Design review of a nanobody against a Parcubacteria Nudix hydrolase domain-containing protein

The nanobody covered an exposed loop and the adjoining beta strand of its target, a Nudix hydrolase domain-containing protein from the Parcubacteria group. That surface mixed acidic side chains with hydrophobic and aromatic ones. All structures and outcomes here were computed from models of the interface, not measured.

Target sequence: MSLRHAAAIIIRDQKVLLIKRSDQEDSEPNKWCAPNETLKEGERPADGVVRGVKEELAMRFTIEKQLLDHAYQEHTTFVFVGTADGDIVPALDEVSEYGWFSYGDAKQLVFAYDYDKVIENLHTLGLIEN

Starting nanobody: QVQLQESGGGLVQAGGSLRLSCAASGSNFRIDSAGWYRQAPGKEREQVAGISSSGTTIYADSVKGRFTISRDNDTVYLQMNSLKPEDTAVYYCAALVRLDLRDRTRTAYWGQGTQVTVSS

Co-folded model of the target and the binder:
Amino acid sequence: MSLRHAAAIIIRDQKVLLIKRSDQEDSEPNKWCAPNETLKEGERPADGVVRGVKEELAMRFTIEKQLLDHAYQEHTTFVFVGTADGDIVPALDEVSEYGWFSYGDAKQLVFAYDYDKVIENLHTLGLIEN
Amino acid sequence: QVQLQESGGGLVQAGGSLRLSCAASGSNFRIDSAGWYRQAPGKEREQVAGISSSGTTIYADSVKGRFTISRDNDTVYLQMNSLKPEDTAVYYCAALVRLDLRDRTRTAYWGQGTQVTVSS
């Protein structure tokens, strides 16, 4: 069982793309997070995040920088900021809702895996605004 | 509220064709993206095809070259050619829908499914 994950922070117009986990997910259903993916054995986090965005949203993610790792229990999520090309075609068996959120709007959401801490950091860094 | 209704399923011989339709109904909605999913007995549901708001399409490797997803306004289609017994499944339409013009989110709606059975 992998304890390593990678998350994509996709910013447009000072808003972040967030997804709502499907009610069919085994863990933290119906809660919000950034697009993320569990890393395969031996997979580099940067490769895993690009693969995850393609698989979950059918978009091509280009990494611009890496932020501080996000810890949740014994899990580590490597957090990447970047841009995504292509139209969004979500895997609806994994994603039940998506949207572009300002900081103020994101604060209203119920987050999976303590992603509210990731959102606070994005605001602190000036990547998203009220 | 938005409702999705599939039609066009049925029994067909291998090598044959079927065209599935998914009609969306409701008021004050817009379909953002849509897709077709299928679930065979004892297997997990899988994405077969997807289409974006601008018409960009994606396909599972198992159906590339045989299936074509398309859309107009409030209807999504799946043209299925060269059908194989392995394509036997319940096919579900799903769409992300914007319910309020002020709303920045898209919410997924699912149809009830239509059975496709391909006999050898």
């Amino acid at each position: 069982m992998s304890l390593r994950h990678a998350a994509a922070i996709i910013i447009r117009d000072q808003k972040v793309l967030l997804i709502k986990r499907s009610d069919q997910e085994d863990s933290e259903p119906n809660k919000w997070c950034a697009p993320n993916e569990t890393l395969k054995e031996g997979e580099r986090p940067a490769d895993g995040v690009v693969r995850g965005v393609k698989e979950e949203l059918a978009m091509r993610f280009t990494i611009e920088k890496q932020l501080l790792d996000h810890a949740y229990q014994e899990h580590t999520t490597f957090v990447f900021v970047g841009t995504a090309d292509g139209d969004i075609v979500p895997a609806l068996d994994e994603v039940s809702e998506y949207g572009w959120f300002s900081y103020g709007d994101a604060k209203q959401l119920v987050f999976a895996y303590d992603y509210d801490k990731v959102i606070e950091n994005l605001h602190t860094l000036g990547l998203i605004e009220n | 509220q938005v409702q999705l209704q599939e039609s066009g399923g049925g029994l067909v011989q291998a090598g044959g064709s079927l065209r599935l339709s998914c009609a969306a109904s409701g008021s004050n909605f817009r379909i953002d993206s849509a897709g077709w999913y299928r679930q065979a007995p004892g297997k997990e549901r899988e994405q077969v095809a997807g289409i974006s708001s601008s018409g960009t399409t994606i396909y599972a490797d198992s159906v590339k070259g045989r299936f074509t997803i398309s859309r107009d306004n409030d209807t999504v289609y799946l043209q299925m050619n060269s059908l194989k017994p392995e394509d036997t499944a319940v096919y579900y339409c799903a769409a992300l829908v914007r319910l309020d013009l002020r709303d920045r989110t898209r919410t997924a709606y699912w149809g009830q499914g239509t059975q496709v059975t391909v006999s050898s």

At the start, the binder's CDR2 and framework met the target loop around Asp87 to Leu92, while CDR3 paired with the strand at target Ser96 and Tyr98. Numbering is sequential along each chain, not by an antibody scheme. Each round mutated the parent sequence, meaning the best nanobody so far.

Round 1 tried p.Leu96Trp in CDR3, where leucine rested against target Pro90, Leu92 and Tyr98. Predicted affinity fell, and leucine stayed. The mutant could not be placed reliably on the target, so crowding by the larger ring was only a possibility.

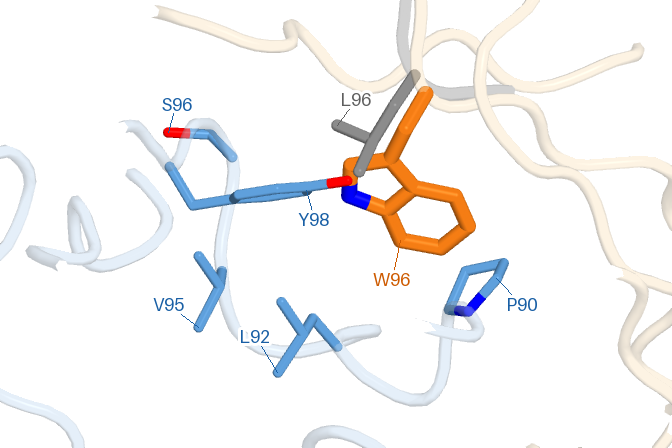
The p.Leu96Trp site, with the old side chain gray, the new one orange, and target residues including Pro90, Leu92 and Tyr98 blue. These views use one predicted model apiece and draw its polar contacts as dashes; the text goes by what most predictions agree on, which may be fewer bonds.

Round 2 made p.Thr105Ile in CDR3. Threonine had hydrogen-bonded to target Glu97 and touched Phe101. Predicted affinity rose, and the mutation was kept. Isoleucine gave up the hydrogen bond but still contacted both residues, suggesting that nonpolar packing beside the phenyl ring was worth more.

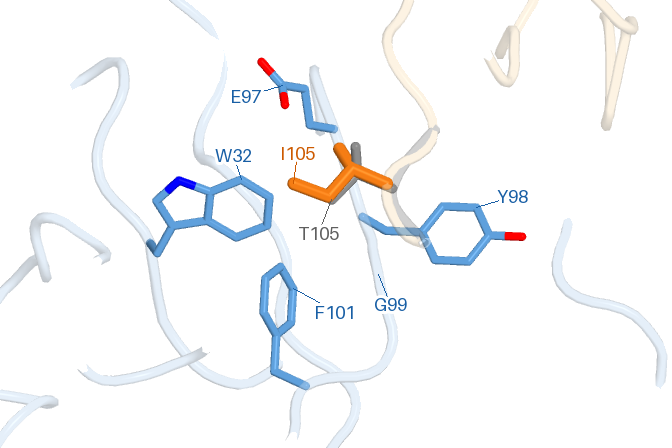
Mutation p.Thr105Ile beside target Glu97 and Phe101.

In round 3, p.Ile105Val shortened that same side chain against target Glu97 and Phe101. Predicted affinity was essentially unchanged, and isoleucine remained. Valine held both contacts, so the extra carbon apparently mattered little.

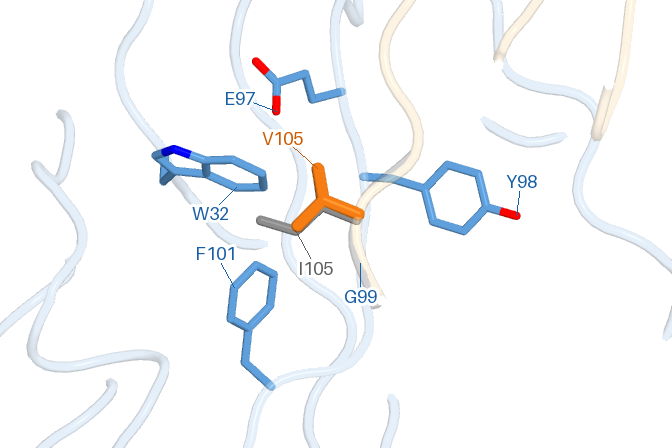
Mutation p.Ile105Val beside target Glu97 and Phe101.

Round 4 introduced p.Ser54Arg in CDR2, replacing a hydrogen-bond partner of target Asp87. The calculation favored it, and it joined the parent sequence. Arginine lay against Asp87 without a modelled salt bridge, though its charge plausibly suited the acidic loop. Elsewhere, binder Arg45 gained a salt bridge to target Asp93 and binder Arg104 lost packing against target Asp105, so the cause may not have been local.

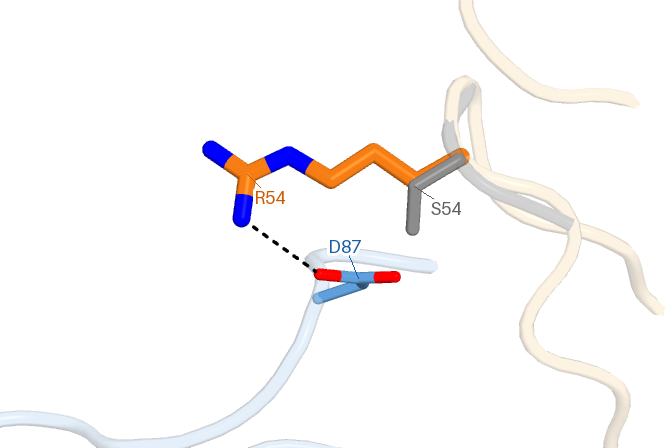
Mutation p.Ser54Arg near target Asp87.

Round 5 returned to p.Leu96Trp, with leucine still touching target Pro90, Leu92 and Tyr98. Predicted affinity was lower, and the parent sequence stood. Tryptophan kept those contacts, reached target Val95, Ser96 and Glu97, and hydrogen-bonded to the Pro90 backbone. However, binder Tyr37 and Trp110 lost their packing against target Asp93, suggesting that the ring fitted at its neighbors' expense.

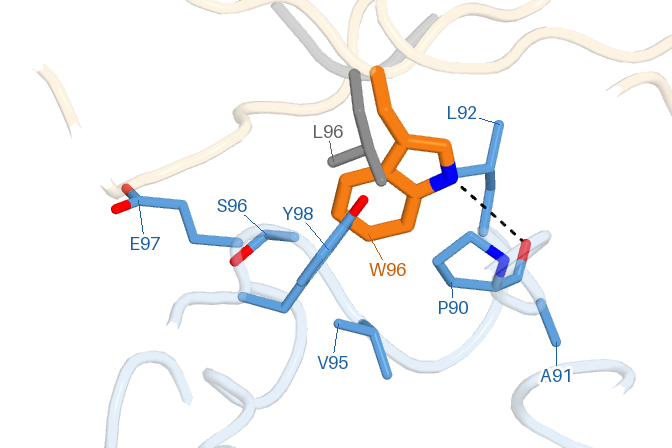
Mutation p.Leu96Trp among target Pro90, Leu92 and Val95 to Tyr98.

Round 6 tested p.Ile58Val in CDR2, where isoleucine contacted target Ala58 and Val89. It was predicted to weaken binding and was dropped. Valine only grazed both residues, probably loosening a hydrophobic contact. Binder Tyr37 gained a hydrogen bond to the target Pro90 backbone, while binder Arg45 lost its salt bridge.

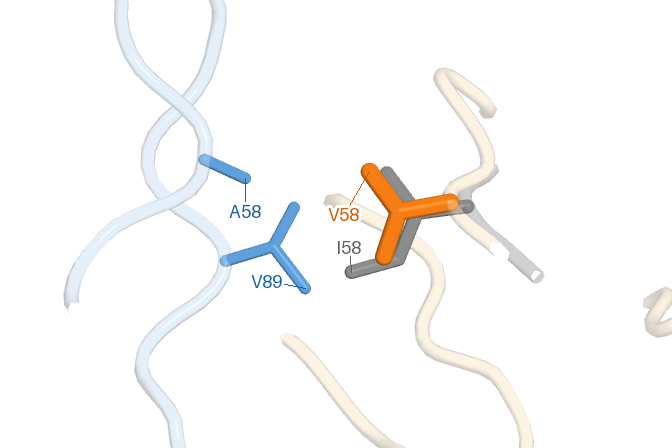
Mutation p.Ile58Val opposite target Ala58 and Val89.

Round 7 combined p.Ile105Leu/p.Thr107Arg/p.Ala108Gly in CDR3. Isoleucine had touched target Glu97 and Phe101, threonine had touched Glu97, and alanine had packed against Ser96 and bonded to its backbone. The set was disfavored by the calculation and discarded. Arginine formed a salt bridge with Glu97, but leucine touched only Phe101, glycine kept only the backbone bond, and binder Arg45 lost its bridge. Lost contacts may have outweighed the new charge pair, though no single mutation could be blamed.

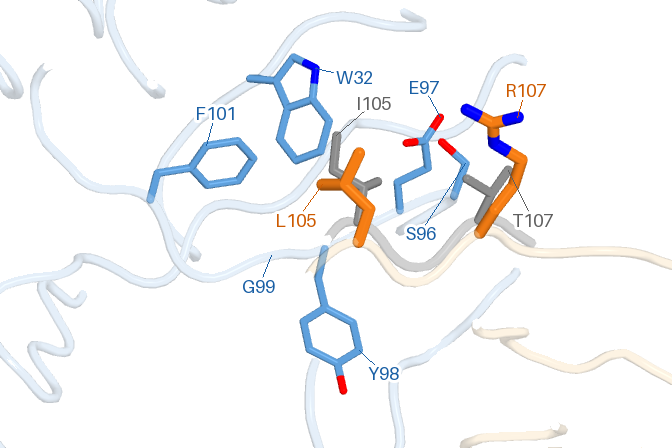
Mutations p.Ile105Leu/p.Thr107Arg near target Ser96, Glu97 and Phe101.

Round 8 placed p.Ala95Trp at a CDR3 position that scarcely reached target Leu92. Predicted affinity held level, and alanine was retained. Tryptophan made equally little contact, probably because it pointed away from the interface. The salt bridge from binder Arg45 disappeared without evident cost.

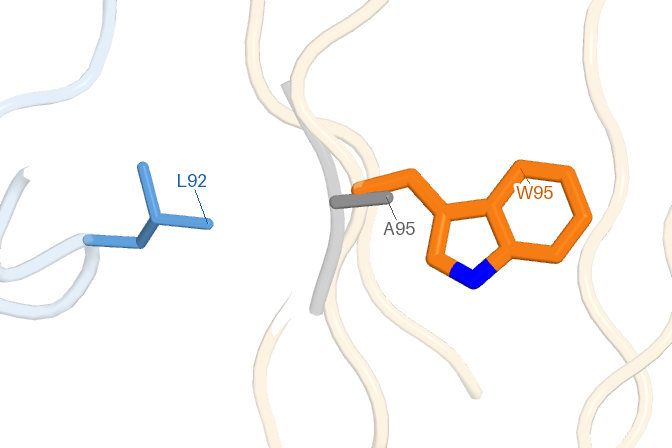
Mutation p.Ala95Trp with target Leu92.

Round 9 applied p.Arg54Gly/p.Ile58Val/p.Thr107Val. Arginine had contacted target Asp87, isoleucine Ala58 and Val89, and threonine Glu97. Predicted affinity fell sharply, and nothing was kept. Binder Val107 still met Glu97, but Gly54 and Val58 hardly reached their partners, and Trp110 lost its packing against target Asp93. Shrinking two CDR2 side chains together may have loosened the hold on the loop.

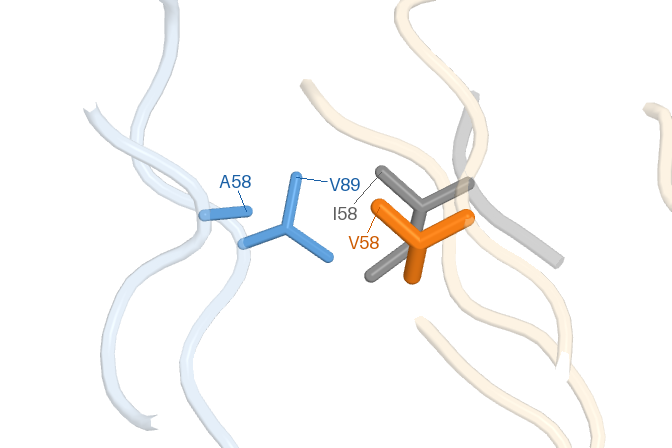
Mutation p.Ile58Val beside target Ala58 and Val89.

Round 10 brought p.Asp32His/p.Thr107Ser/p.Ala108Arg. The CDR1 aspartate had hydrogen-bonded to target Tyr98, while threonine met Glu97 and alanine paired with Ser96. Predicted affinity was much lower, and the set was rejected. Histidine bonded to Tyr98 and serine to Glu97. Arginine kept the Ser96 pairing and added a salt bridge to target Asp23 and hydrogen bonds to Ser22 and the Leu92 backbone, while binder Arg45 lost its bridge. These contacts did not explain so large a fall.

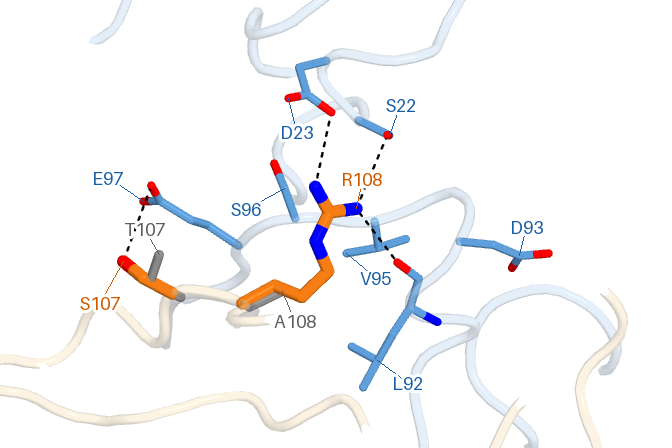
Mutations p.Thr107Ser/p.Ala108Arg near target Ser22, Asp23, Leu92, Ser96 and Glu97.

In round 11, p.Ala94Trp replaced a CDR3 alanine lying against target Leu92. The calculation strongly disfavored it, so alanine stayed. No dependable complex emerged, and the rigid ring may have been too bulky for that space.

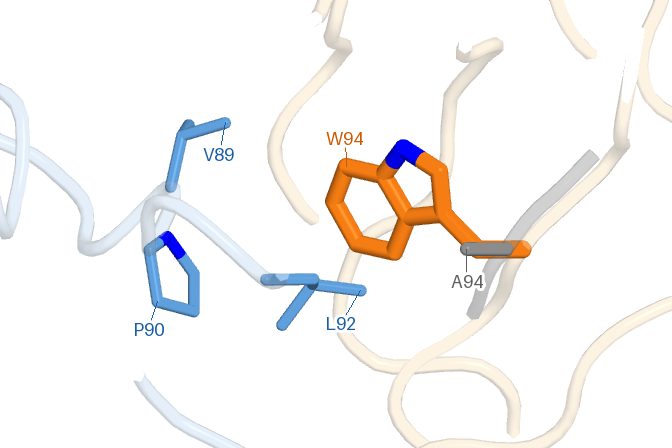
Mutation p.Ala94Trp beside target Val89, Pro90 and Leu92.

Round 12 tried p.Asp32Phe/p.Arg54His/p.Ala94Val, at residues that had contacted target Tyr98, Asp87 and Leu92, respectively. The set was predicted to weaken binding greatly and was not adopted. Its placement on the target was uncertain, leaving the cause unresolved.

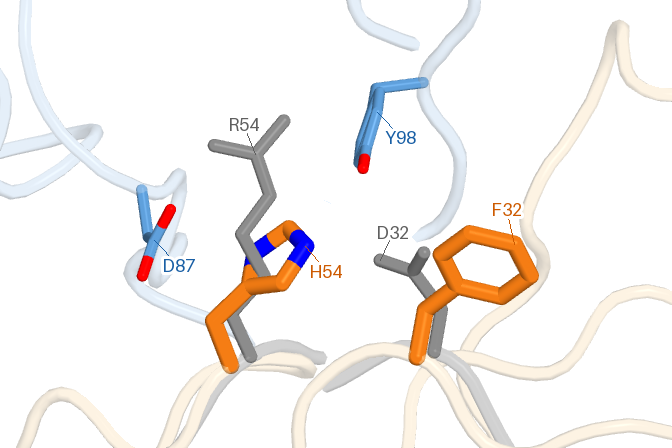
Mutations p.Asp32Phe/p.Arg54His with target Tyr98 and Asp87.

Round 13 combined p.Ile58Val/p.Ala94Met/p.Leu96Trp. Isoleucine had touched target Ala58 and Val89, alanine Leu92, and leucine Pro90, Leu92 and Tyr98. Predicted affinity rose sharply, and all three entered the parent sequence. Tryptophan spread across target Pro90, Leu92 and Val95 to Tyr98, valine met Val89, and methionine only brushed Pro90. Binder Gln47 gained contact with target Ala91, while binder Asp32 lost its hydrogen bond to target Tyr98 and binder Tyr37 released target Leu92.

The valine and tryptophan mutations had each been disfavored alone. Together with methionine, they may have let the target loop settle differently around the large ring, but no variant isolated methionine's contribution.

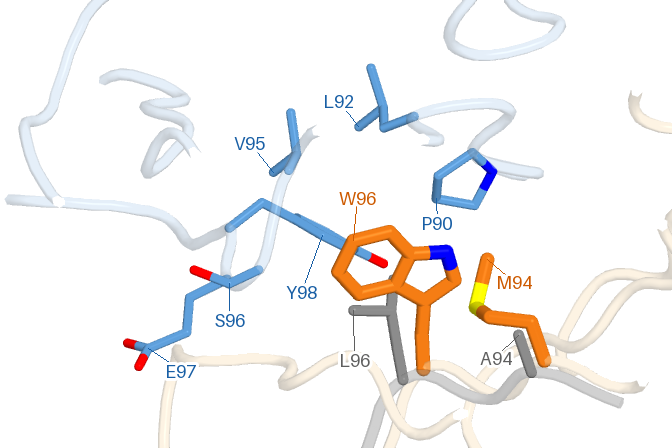
Mutations p.Ala94Met/p.Leu96Trp among target Pro90, Leu92 and Val95 to Tyr98.

Round 14 made p.Arg106Gly in CDR3, where arginine lay against target Tyr98 and paired with its backbone. Predicted affinity fell steeply, and arginine was retained. The model gave no trustworthy arrangement. Glycine probably removed packing and made the paired segment too flexible.

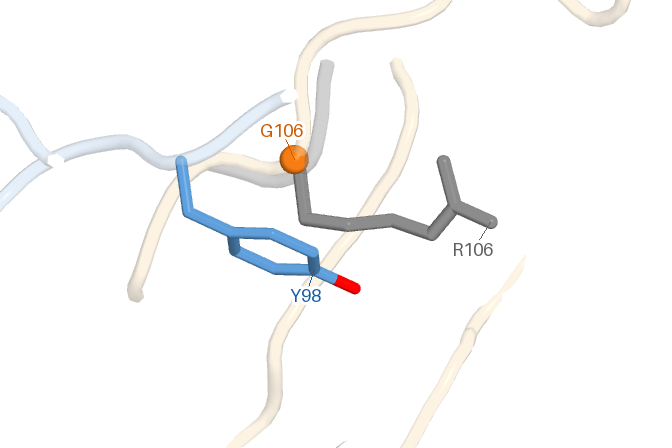
Mutation p.Arg106Gly beside target Tyr98.

Round 15 tested p.Ala108Leu at the alanine that touched target Ser96 and bonded to its backbone. It was strongly disfavored by the calculation and set aside. Leucine preserved both interactions, so the contacts offered no explanation, although strain from its bulk was plausible.

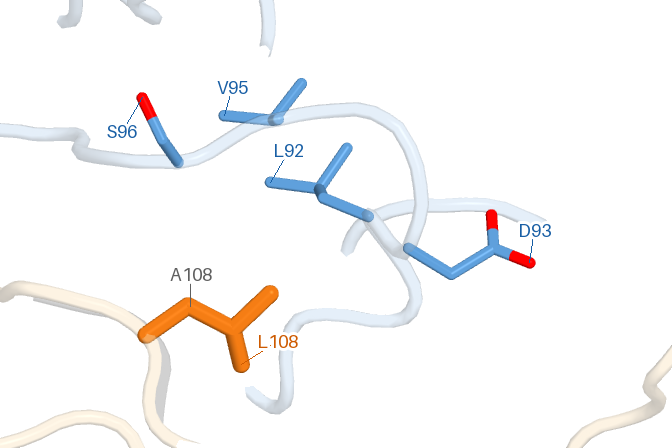
Mutation p.Ala108Leu near target Leu92, Asp93, Val95 and Ser96.

Round 16 introduced p.Asp32Tyr/p.Arg54Gln/p.Ala108Phe. Aspartate by then only skimmed target Tyr98, arginine contacted Asp87, and alanine paired with Ser96. Predicted affinity was far lower, and the parent sequence stood. No reliable complex was obtained. Bulk at binder position 108 was again a suspect, but its effect could not be separated from the others.

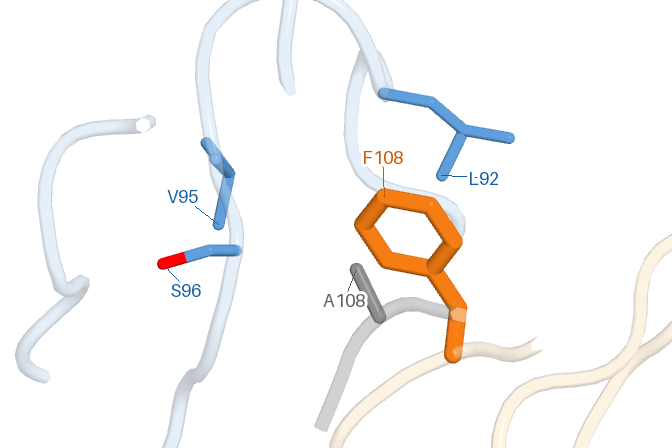
Mutation p.Ala108Phe near target Leu92, Val95 and Ser96.

The best design was that of round 13, carrying p.Ser54Arg/p.Ile58Val/p.Ala94Met/p.Leu96Trp/p.Thr105Ile. Its predicted affinity was far higher than that of the starting nanobody, and its interface was modelled with confidence.

Final nanobody: QVQLQESGGGLVQAGGSLRLSCAASGSNFRIDSAGWYRQAPGKEREQVAGISSRGTTVYADSVKGRFTISRDNDTVYLQMNSLKPEDTAVYYCMAWVRLDLRDRIRTAYWGQGTQVTVSS

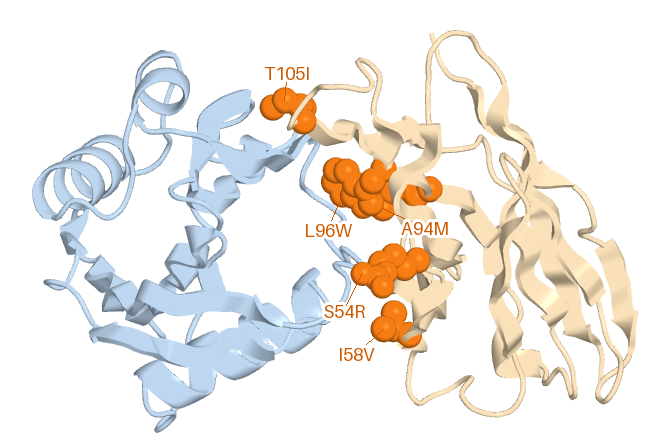
The whole final complex, with the target pale blue, the binder pale orange, and side chains that differ from the start as orange spheres.

Overall, the predictions favored a binder whose CDR3 paired with the target strand, using Arg106 against target Tyr98 and a small Ala108 against target Ser96. Binder position 105 suited a beta-branched hydrophobic residue, isoleucine or valine, beside target Phe101. At target Asp87, the calculation preferred binder Arg54, flanked by hydrogen bonds from Ser52 and Thr56. Those two flanking residues went untested, as did binder Arg45 and Arg104, which formed salt bridges with target Asp93 and Asp105. The patch around target Pro90, Leu92 and Tyr98 took a hydrophobic residue at binder position 96, with tryptophan favored only when Met94 and Val58 came with it.

The predictions argued against glycine at binder position 106, tryptophan at 94, larger residues at 108, and either Val58 or Trp96 alone. They also gave no reason to pursue extra hydrogen bonds or salt bridges for their own sake, since several disfavored designs gained them.